Researcher: The target is a putative NTP binding protein from Methylophaga, containing a STAS domain: MTVSLDDATQRLIVSDVLTFETVAQNLAQSEPLIAELTTINVDLENVEHSDSAGLALLIQWLRMAKQQDKAIYFSNLPTQMQAMAKASGLETLLPQESL

The starting antibody Fv is: VH: EVQLQQSGTVLARPGASVKMSCEASGYTSTLSGIHWVKQRPGQGLEWIGAIFPVVDKTSYIQKFKGKAKLTAVTSTTSVYMELSSLTNEDSAVYYCTLGILLFLLAYWGQGTLVTVSA VL: EIVLTQSPVTLSVTPGDSVSLSCRASRDVGTDLHWFQQTSHESPRLLIKYASTLQSGIPSRFSGSGSGTDFTLSINSVETEDFGMYFCQQIYNGYITFGGGTKLEIK

Co-folded model of the target and the binder:
């Protein structure tokens, strides 16, 4: 399972691979978990590999949260993904958790 | 069905500017970008940059910063590219292409031929 | 910046031959590598996405393989409509580059 809810922190933990091959599964696994939350905190610390489809999934999660009138935050974006978002101007859509 | 329709052939003088259009239909996803690609006769493909309509932000490869300007009209599905200070090196076919999942260039326009001659 | 090096530059074959085209990336791009076909006077057409997934509507004689830095496009039994240019493409840090292309021509 590549997306799970950490009961202690109420964070969505994304693990392993966030790529074209896994984004459909990650989306499907996240849907019921997101439905249970009022504020969605996505933690990417355990993501080992990501690609451009992974970035598109983060934007899709943002859209889902917006449609459900929920706040969403991302933490620990992989370096490549953060660079891709910055270069494309999409970082403004990915609010990061305040420390 | 996704379709990208580009504006017609341009004949221009050195030093002038040209503005070409790309109209996309049959898509509505915010998970897309409009990308532009240059191809000189008998040569390969060069990515110029992209515009992502949801944020109205542009990205350019360094070579085309200051040469190309991408804009979108929020009331239509039209994206524009303006090329400035034209030289013979700008004579090429320019494609617009729809990047699904932001960067997967799945649908292409027919191309706009730009010819720059004295 | 990522450089994609395609080889061979030109490949001359007879219809019915099977061929492989190479694309080498200057750094690890995982499977974020895509293949395009461009026949004379037409726009590029997406053939293979994410290294090995066939795009909808593309004949099964096309296949892709590889990950990291070494990628291959294979055409099993070349048909006359397959002659033209083939480009690989990648995304790195939000910037796209294409390989220089391989020309597939009739022998």
């Amino acid at each position: 399972m590549t997306v799970s809810l950490d009961d202690a922190t109420q964070r969505l933990i994304v693990s392993d691979v966030l790529t074209f091959e896994t984004v459909a599964q990650n989306l499907a696994q996240s849907e019921p978990l997101i439905a249970e939350l009022t504020t969605i905190n996505v933690d990417l610390e355990n993501v080992e590999h990501s690609d451009s489809a992974g970035l598109a999934l983060l934007i899709q999660w943002l859209r889902m949260a917006k449609q459900q009138d929920k706040a969403i935050y991302f933490s620990n974006l992989p370096t490549q993904m953060q660079a891709m978002a910055k270069a494309s101007g999409l970082e403004t859509l990915l609010p990061q958790e305040s420390l | 069905e996704v379709q990208l329709q580009q504006s017609g052939t341009v004949l221009a003088r050195p030093g002038a500017s040209v503005k070409m259009s790309c109209e996309a239909s049959g898509y509505t996803s915010t998970l897309s970008g409009i990308h532009w690609v240059k191809q000189r006769p008998g040569q390969g493909l060069e990515w110029i940059g992209a515009i992502f309509p949801v944020v109205d932000k542009t990205s350019y490869i360094q070579k085309f910063k200051g040469k190309a300007k991408l804009t979108a009209v929020t009331s239509t599905t039209s994206v524009y590219m303006e090329l400035s200070s034209l030289t013979n090196e700008d004579s090429a076919v320019y494609y617009c292409t729809l990047g699904i999942l932001l960067f997967l260039l799945a649908y292409w326009g027919q191309g706009t031929l730009v010819t720059v001659s004295a | 910046e990522i450089v994609l090096t395609q080889s061979p530059v030109t490949l001359s074959v007879t219809p019915g031959d099977s061929v492989s085209l190479s694309c080498r990336a200057s750094r690890d791009v995982g499977t974020d590598l895509h293949w395009f076909q461009q026949t004379s006077h037409e726009s590029p057409r997406l053939l293979i996405k994410y290294a090995s997934t066939l795009q909808s509507g593309i004949p099964s004689r096309f296949s892709g393989s590889g990950s990291g830095t070494d990628f291959t496009l294979s055409i099993n039994s070349v048909e006359t409509e397959d002659f033209g240019m083939y480009f690989c493409q990648q995304i790195y840090n939000g910037y796209i580059t294409f390989g220089g292309g391989t020309k597939l021509e009739i022998k």

Modeller: All structures and binding effects here come from computation, not measurement.

Researcher: Numbering each chain sequentially, the first mutant is heavy Thr58Val, in CDR-H2, where threonine only grazes target Ala87. What happens?

Modeller: Predicted affinity is about the same, so the starting design remains the current lead. Valine makes no lasting target contact, suggesting that this side chain contributes little.

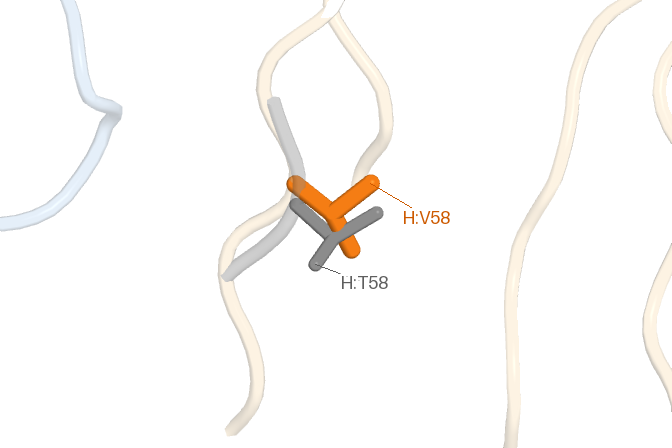
Heavy Thr58Val, with the old side chain gray and the new one orange; target residues, blue in other close-ups, are too distant to appear. Each close-up shows one of several predicted models, with close polar atoms joined by dashes; the text goes by what most predictions agree on, which may be fewer bonds.

Researcher: Heavy Leu101, in CDR-H3, rests against target Phe20 and Ala56. What does Leu101Arg do?

Modeller: It comes out behind in the prediction. Arginine keeps Ala56 but loses Phe20, and heavy Leu102 loses target Ala56. A charged group probably suits this nonpolar patch poorly.

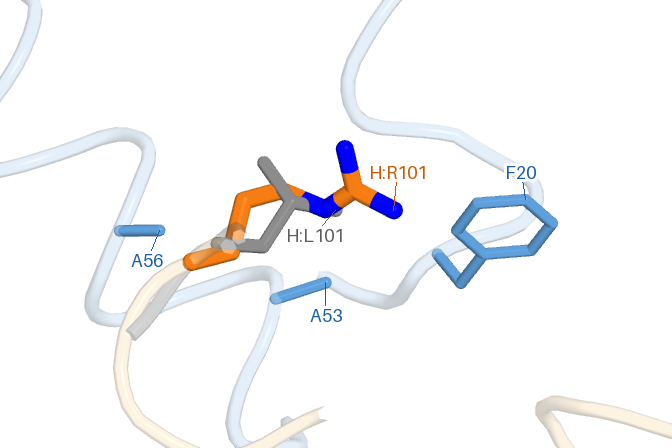
Heavy Leu101Arg beside target Phe20, Ala53 and Ala56.

Researcher: What about heavy Leu31Ile with light Thr53Ser? The CDR-H1 leucine touches target Ile59 and Gln60, and the CDR-L2 threonine touches target Phe20.

Modeller: The predicted effect is positive, and both replacements enter the current lead. Isoleucine meets target Ile59 and Arg63, while serine keeps Phe20. Light Tyr50 gains a hydrogen bond to target Ser52, and heavy Thr30 loses one to Arg63. The fit may be better overall, but neither replacement can be credited alone.

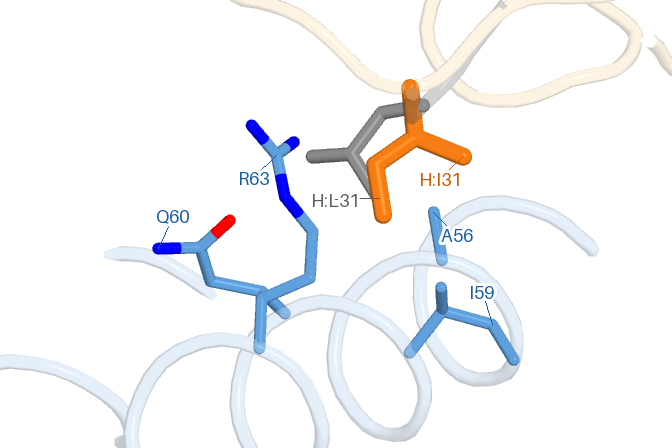
Heavy Leu31Ile beside target Ala56, Ile59, Gln60 and Arg63.

Researcher: Light Tyr95, in CDR-L3, lies against target Ala87. How does Tyr95Thr fare?

Modeller: Predicted affinity is lower. Threonine has no stable target contact, probably because it is too short. Heavy Ser59 also loses its hydrogen bond to the Ala87 backbone, and heavy Phe103 loses target Ser52.

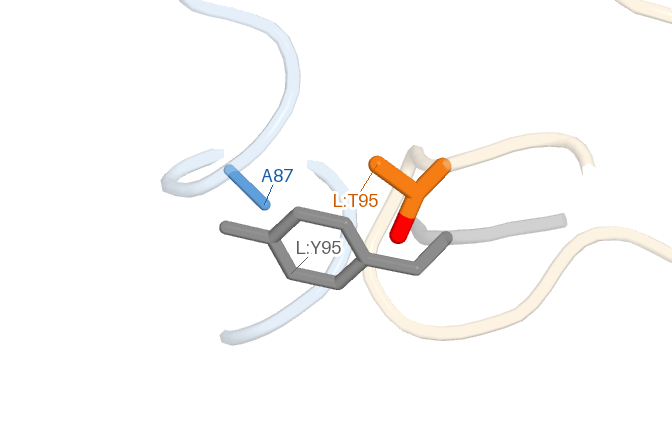
Light Tyr95Thr with target Ala87.

Researcher: Heavy Ile31 now touches target Ile59 and Arg63. What follows from Ile31Val?

Modeller: The prediction is essentially level, so isoleucine stays. Valine contacts target Ala56, Ile59 and Gln60. Either branched, nonpolar side chain seems able to cover this stretch of helix.

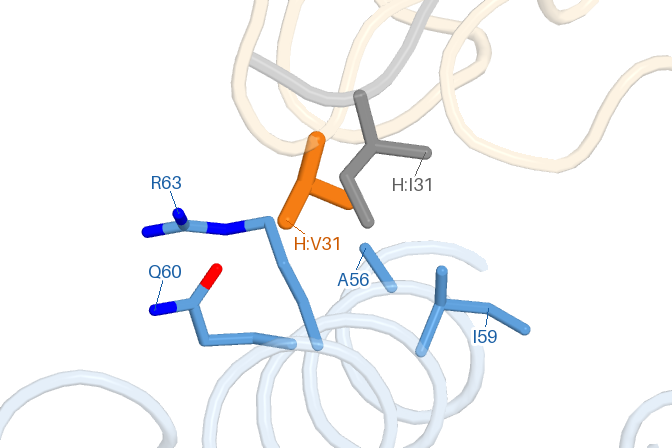
Heavy Ile31Val near target Ala56, Ile59, Gln60 and Arg63.

Researcher: Returning to light Tyr95 and its contact with target Ala87, what about Tyr95Lys?

Modeller: This mutant falls behind the current lead in the prediction. Lysine finds no lasting partner, and the heavy Ser59 bond to Ala87 disappears again, although light Thr31 and Asn93 gain hydrogen bonds to target Asp51 and Gln80, respectively. Length alone apparently cannot replace the ring's broad surface.

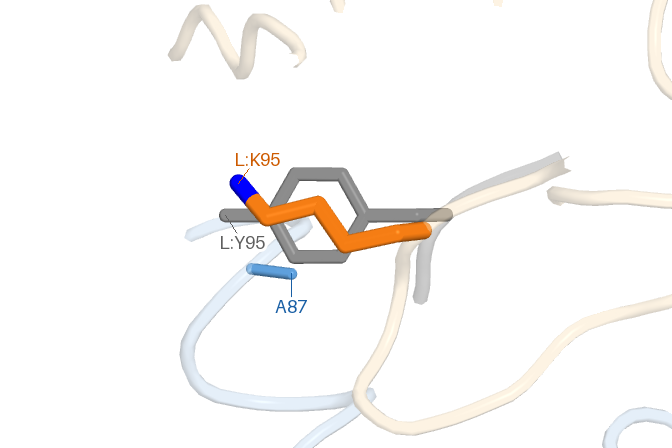
Light Tyr95Lys with target Ala87.

Researcher: Light Asp32, in CDR-L1, touches target Ser52 and hydrogen-bonds to its backbone and side chain. It also sits against the like-charged target Asp51. What does Asp32Asn do?

Modeller: The predicted effect is negative. Asparagine removes the charge repulsion and keeps both bonds, but packs less against Ser52. Elsewhere, hydrogen bonds form to target Arg63 and Asp51, while heavy Ser59 loses its bond to target Ala87. These contacts do not clearly explain the result; perhaps aspartate accepts stronger hydrogen bonds.

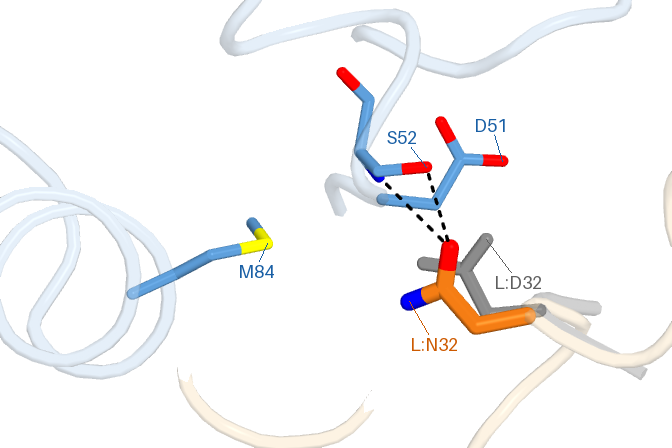
Light Asp32Asn beside target Asp51, Ser52 and Met84.

Researcher: Heavy Ser29Asp and heavy Leu101Val come together. The CDR-H1 serine has no regular target contact, while the leucine touches target Phe20 and Ala56. How do they fare?

Modeller: Predicted affinity is lower, and neither is kept. Aspartate forms a salt bridge with target Arg63, but valine misses Phe20, and heavy Phe103 loses target Met84. Lost nonpolar packing may be responsible, though this pair cannot separate the two effects.

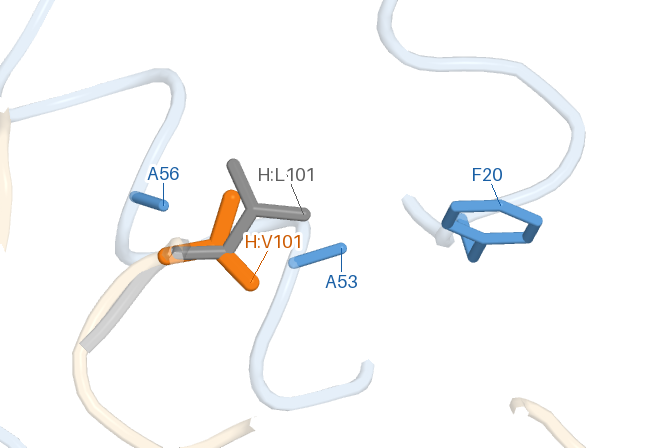
Heavy Leu101Val with target Phe20, Ala53 and Ala56.

Researcher: Heavy Leu102, in CDR-H3, nestles against target Leu55, Ala56 and Leu90. What happens with Leu102Pro?

Modeller: It comes out behind in the prediction. Proline retains only Leu90, and neighbouring heavy Leu101 and Phe103 lose target Phe20 and Ser52, respectively. Its short reach and constrained backbone may disturb the loop's fit.

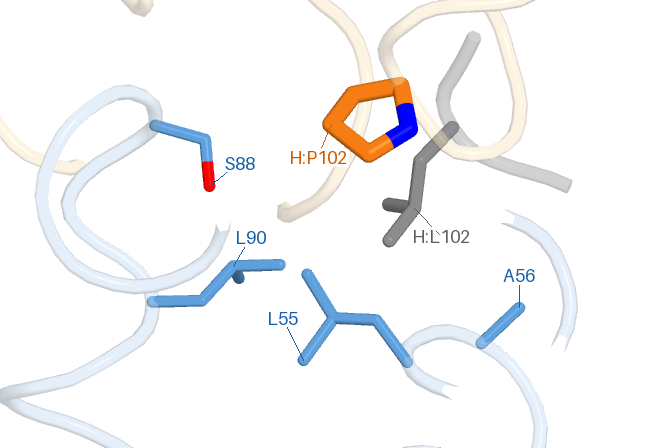
Heavy Leu102Pro among target Leu55, Ala56, Ser88 and Leu90.

Researcher: Light Asn93, in CDR-L3, contacts target Ala83. What about Asn93Asp?

Modeller: Predicted affinity is higher, making this mutant the current lead. Aspartate only brushes target Ala83, Met84 and Ala87, so its own contacts offer little explanation. Elsewhere, heavy Val54 gains target Arg63, and heavy Lys57 gains target Leu90 and a hydrogen bond to target Thr92, while some other heavy-chain packing is lost. The benefit may come from the interface settling differently.

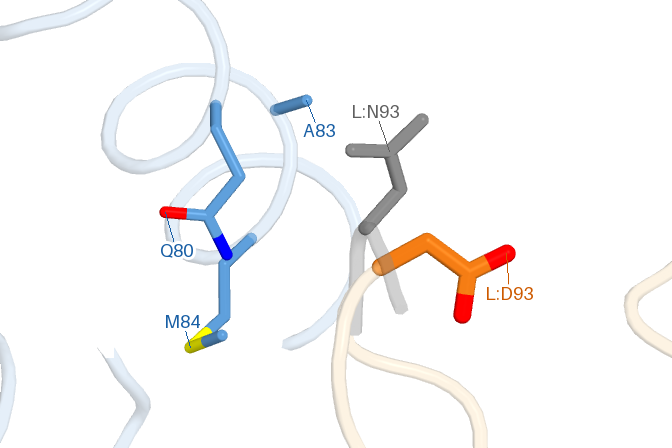
Light Asn93Asp near target Gln80, Ala83 and Met84.

Researcher: Heavy Phe103, in CDR-H3, now presses against target Ser52, Leu55 and Ser88. How does Phe103Ile compare?

Modeller: It comes out far behind in the prediction. Isoleucine keeps only Ser52, and heavy Leu101 loses target Phe20. The aromatic ring probably spans a space that isoleucine cannot fill.

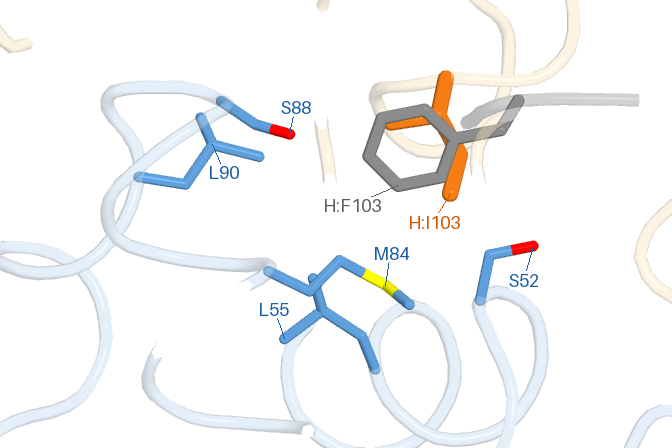
Heavy Phe103Ile among target Ser52, Leu55, Met84, Ser88 and Leu90.

Researcher: And heavy Phe103Val, starting from those same contacts?

Modeller: The predicted effect is negative, so phenylalanine stays. Valine scarcely reaches target Ser52, again suggesting that hydrophobicity needs the appropriate size and shape here. The contacts do not explain why valine costs less than isoleucine.

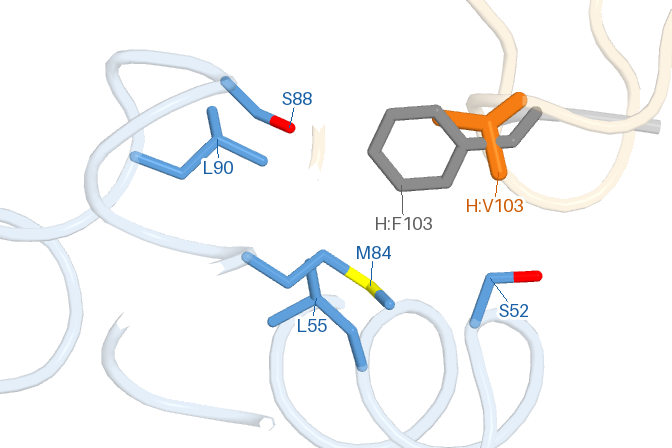
Heavy Phe103Val among target Ser52, Leu55, Met84, Ser88 and Leu90.

Researcher: What about heavy Thr30Phe with heavy Leu102Glu? The CDR-H1 threonine grazes target Arg63, and the leucine now rests on target Ala56 and Ile59.

Modeller: Predicted affinity is much lower. Phenylalanine only skims target Gln60 and Arg63. Glutamate keeps Ala56 and forms a salt bridge with Arg63, but loses Ile59. Burying a charge among nonpolar residues may cost more than the bridge returns, although either replacement could contribute.

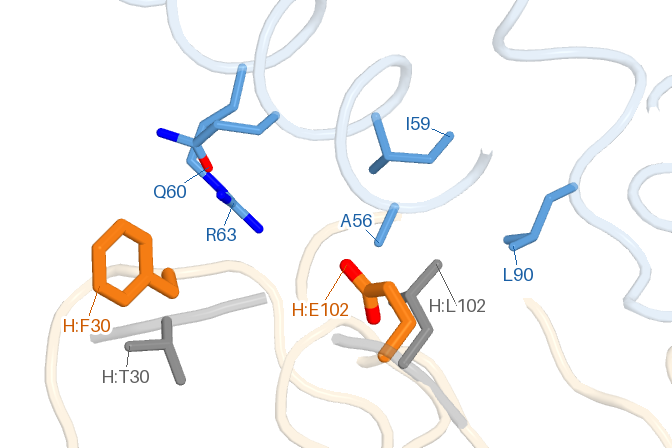
Heavy Leu102Glu and Thr30Phe with target Ala56, Ile59, Gln60, Arg63 and Leu90.

Researcher: Light Tyr50, in CDR-L2, covers target Phe20, Asp51 and Ala53. What does Tyr50Val do?

Modeller: The predicted effect is roughly neutral, and tyrosine remains. Valine keeps only Phe20, but heavy Leu101 gains target Val23 and heavy Leu104 gains Phe20, which may compensate.

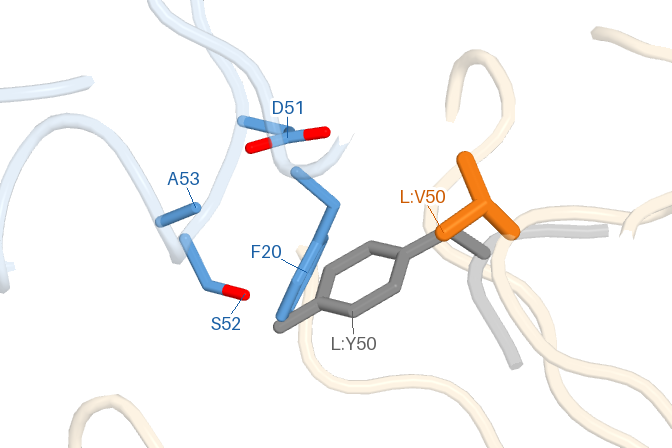
Light Tyr50Val beside target Phe20, Asp51, Ser52 and Ala53.

Researcher: Heavy Ser59, in CDR-H2, hydrogen-bonds to the backbone of target Ala87 and touches target Ser88. How does Ser59Phe fare?

Modeller: The prediction puts it behind the current lead. Phenylalanine lies against both residues but has no hydroxyl to make the bond. The added packing apparently cannot make up for that.

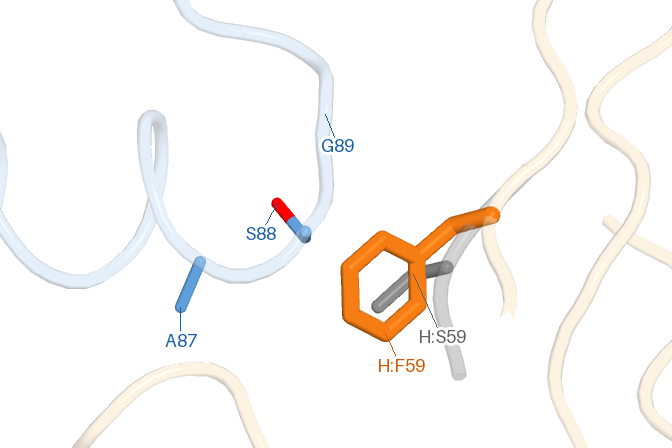
Heavy Ser59Phe near target Ala87, Ser88 and Gly89.

Researcher: What about heavy Ser29Asp alone, where serine has no lasting target contact?

Modeller: Predicted affinity hardly changes, so serine stays. The salt bridge with target Arg63 forms again, perhaps offset by the cost of shedding water. This points to heavy Leu101Val as the likely liability in the earlier pair, although the current lead has since changed.

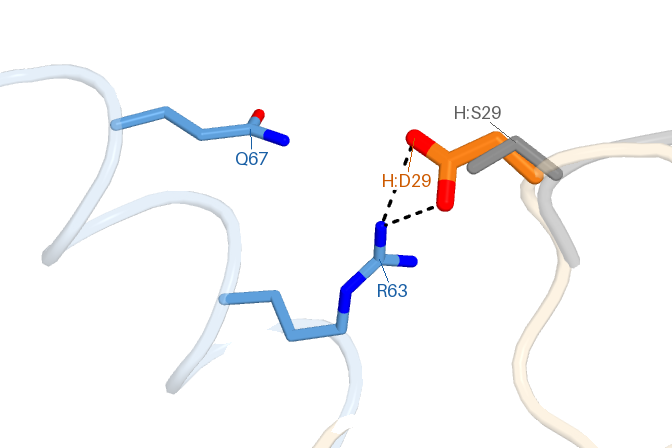
Heavy Ser29Asp with target Arg63 and Gln67.

Researcher: Which design is best overall?

Modeller: The one carrying heavy Leu31Ile, light Thr53Ser and light Asn93Asp. It comes out far ahead of the start in the prediction, with a confidently modelled interface: VH: EVQLQQSGTVLARPGASVKMSCEASGYTSTISGIHWVKQRPGQGLEWIGAIFPVVDKTSYIQKFKGKAKLTAVTSTTSVYMELSSLTNEDSAVYYCTLGILLFLLAYWGQGTLVTVSA VL: EIVLTQSPVTLSVTPGDSVSLSCRASRDVGTDLHWFQQTSHESPRLLIKYASSLQSGIPSRFSGSGSGTDFTLSINSVETEDFGMYFCQQIYDGYITFGGGTKLEIK

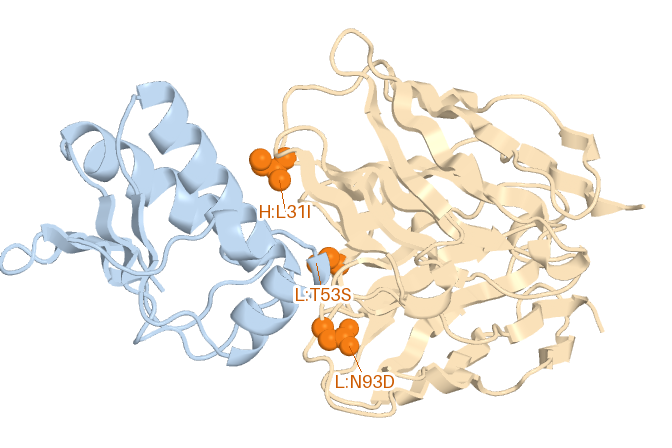
The final complex, with the target pale blue, the binder pale orange and side chains that differ from the start as orange spheres.

Researcher: What does this target want from a binder?

Modeller: The predictions favor a nonpolar CDR-H3: heavy Leu101 against target Phe20 and Ala56, heavy Leu102 against target Ala56 and Ile59, and especially the ring of heavy Phe103 across target Ser52, Leu55 and Ser88. Around it, they favor aromatic light Tyr95 and small, hydrogen-bonding heavy Ser59 at target Ala87, light Asp32 bonded to target Ser52, and aspartate at light 93. Heavy 31 accepts isoleucine or valine, and light 50 tyrosine or valine.

They disfavor shrinking or charging the CDR-H3 core, putting proline at heavy 102, removing the ring at light 95, or trading the heavy Ser59 hydrogen bond for bulk. An added salt bridge to target Arg63 brings no predicted gain by itself.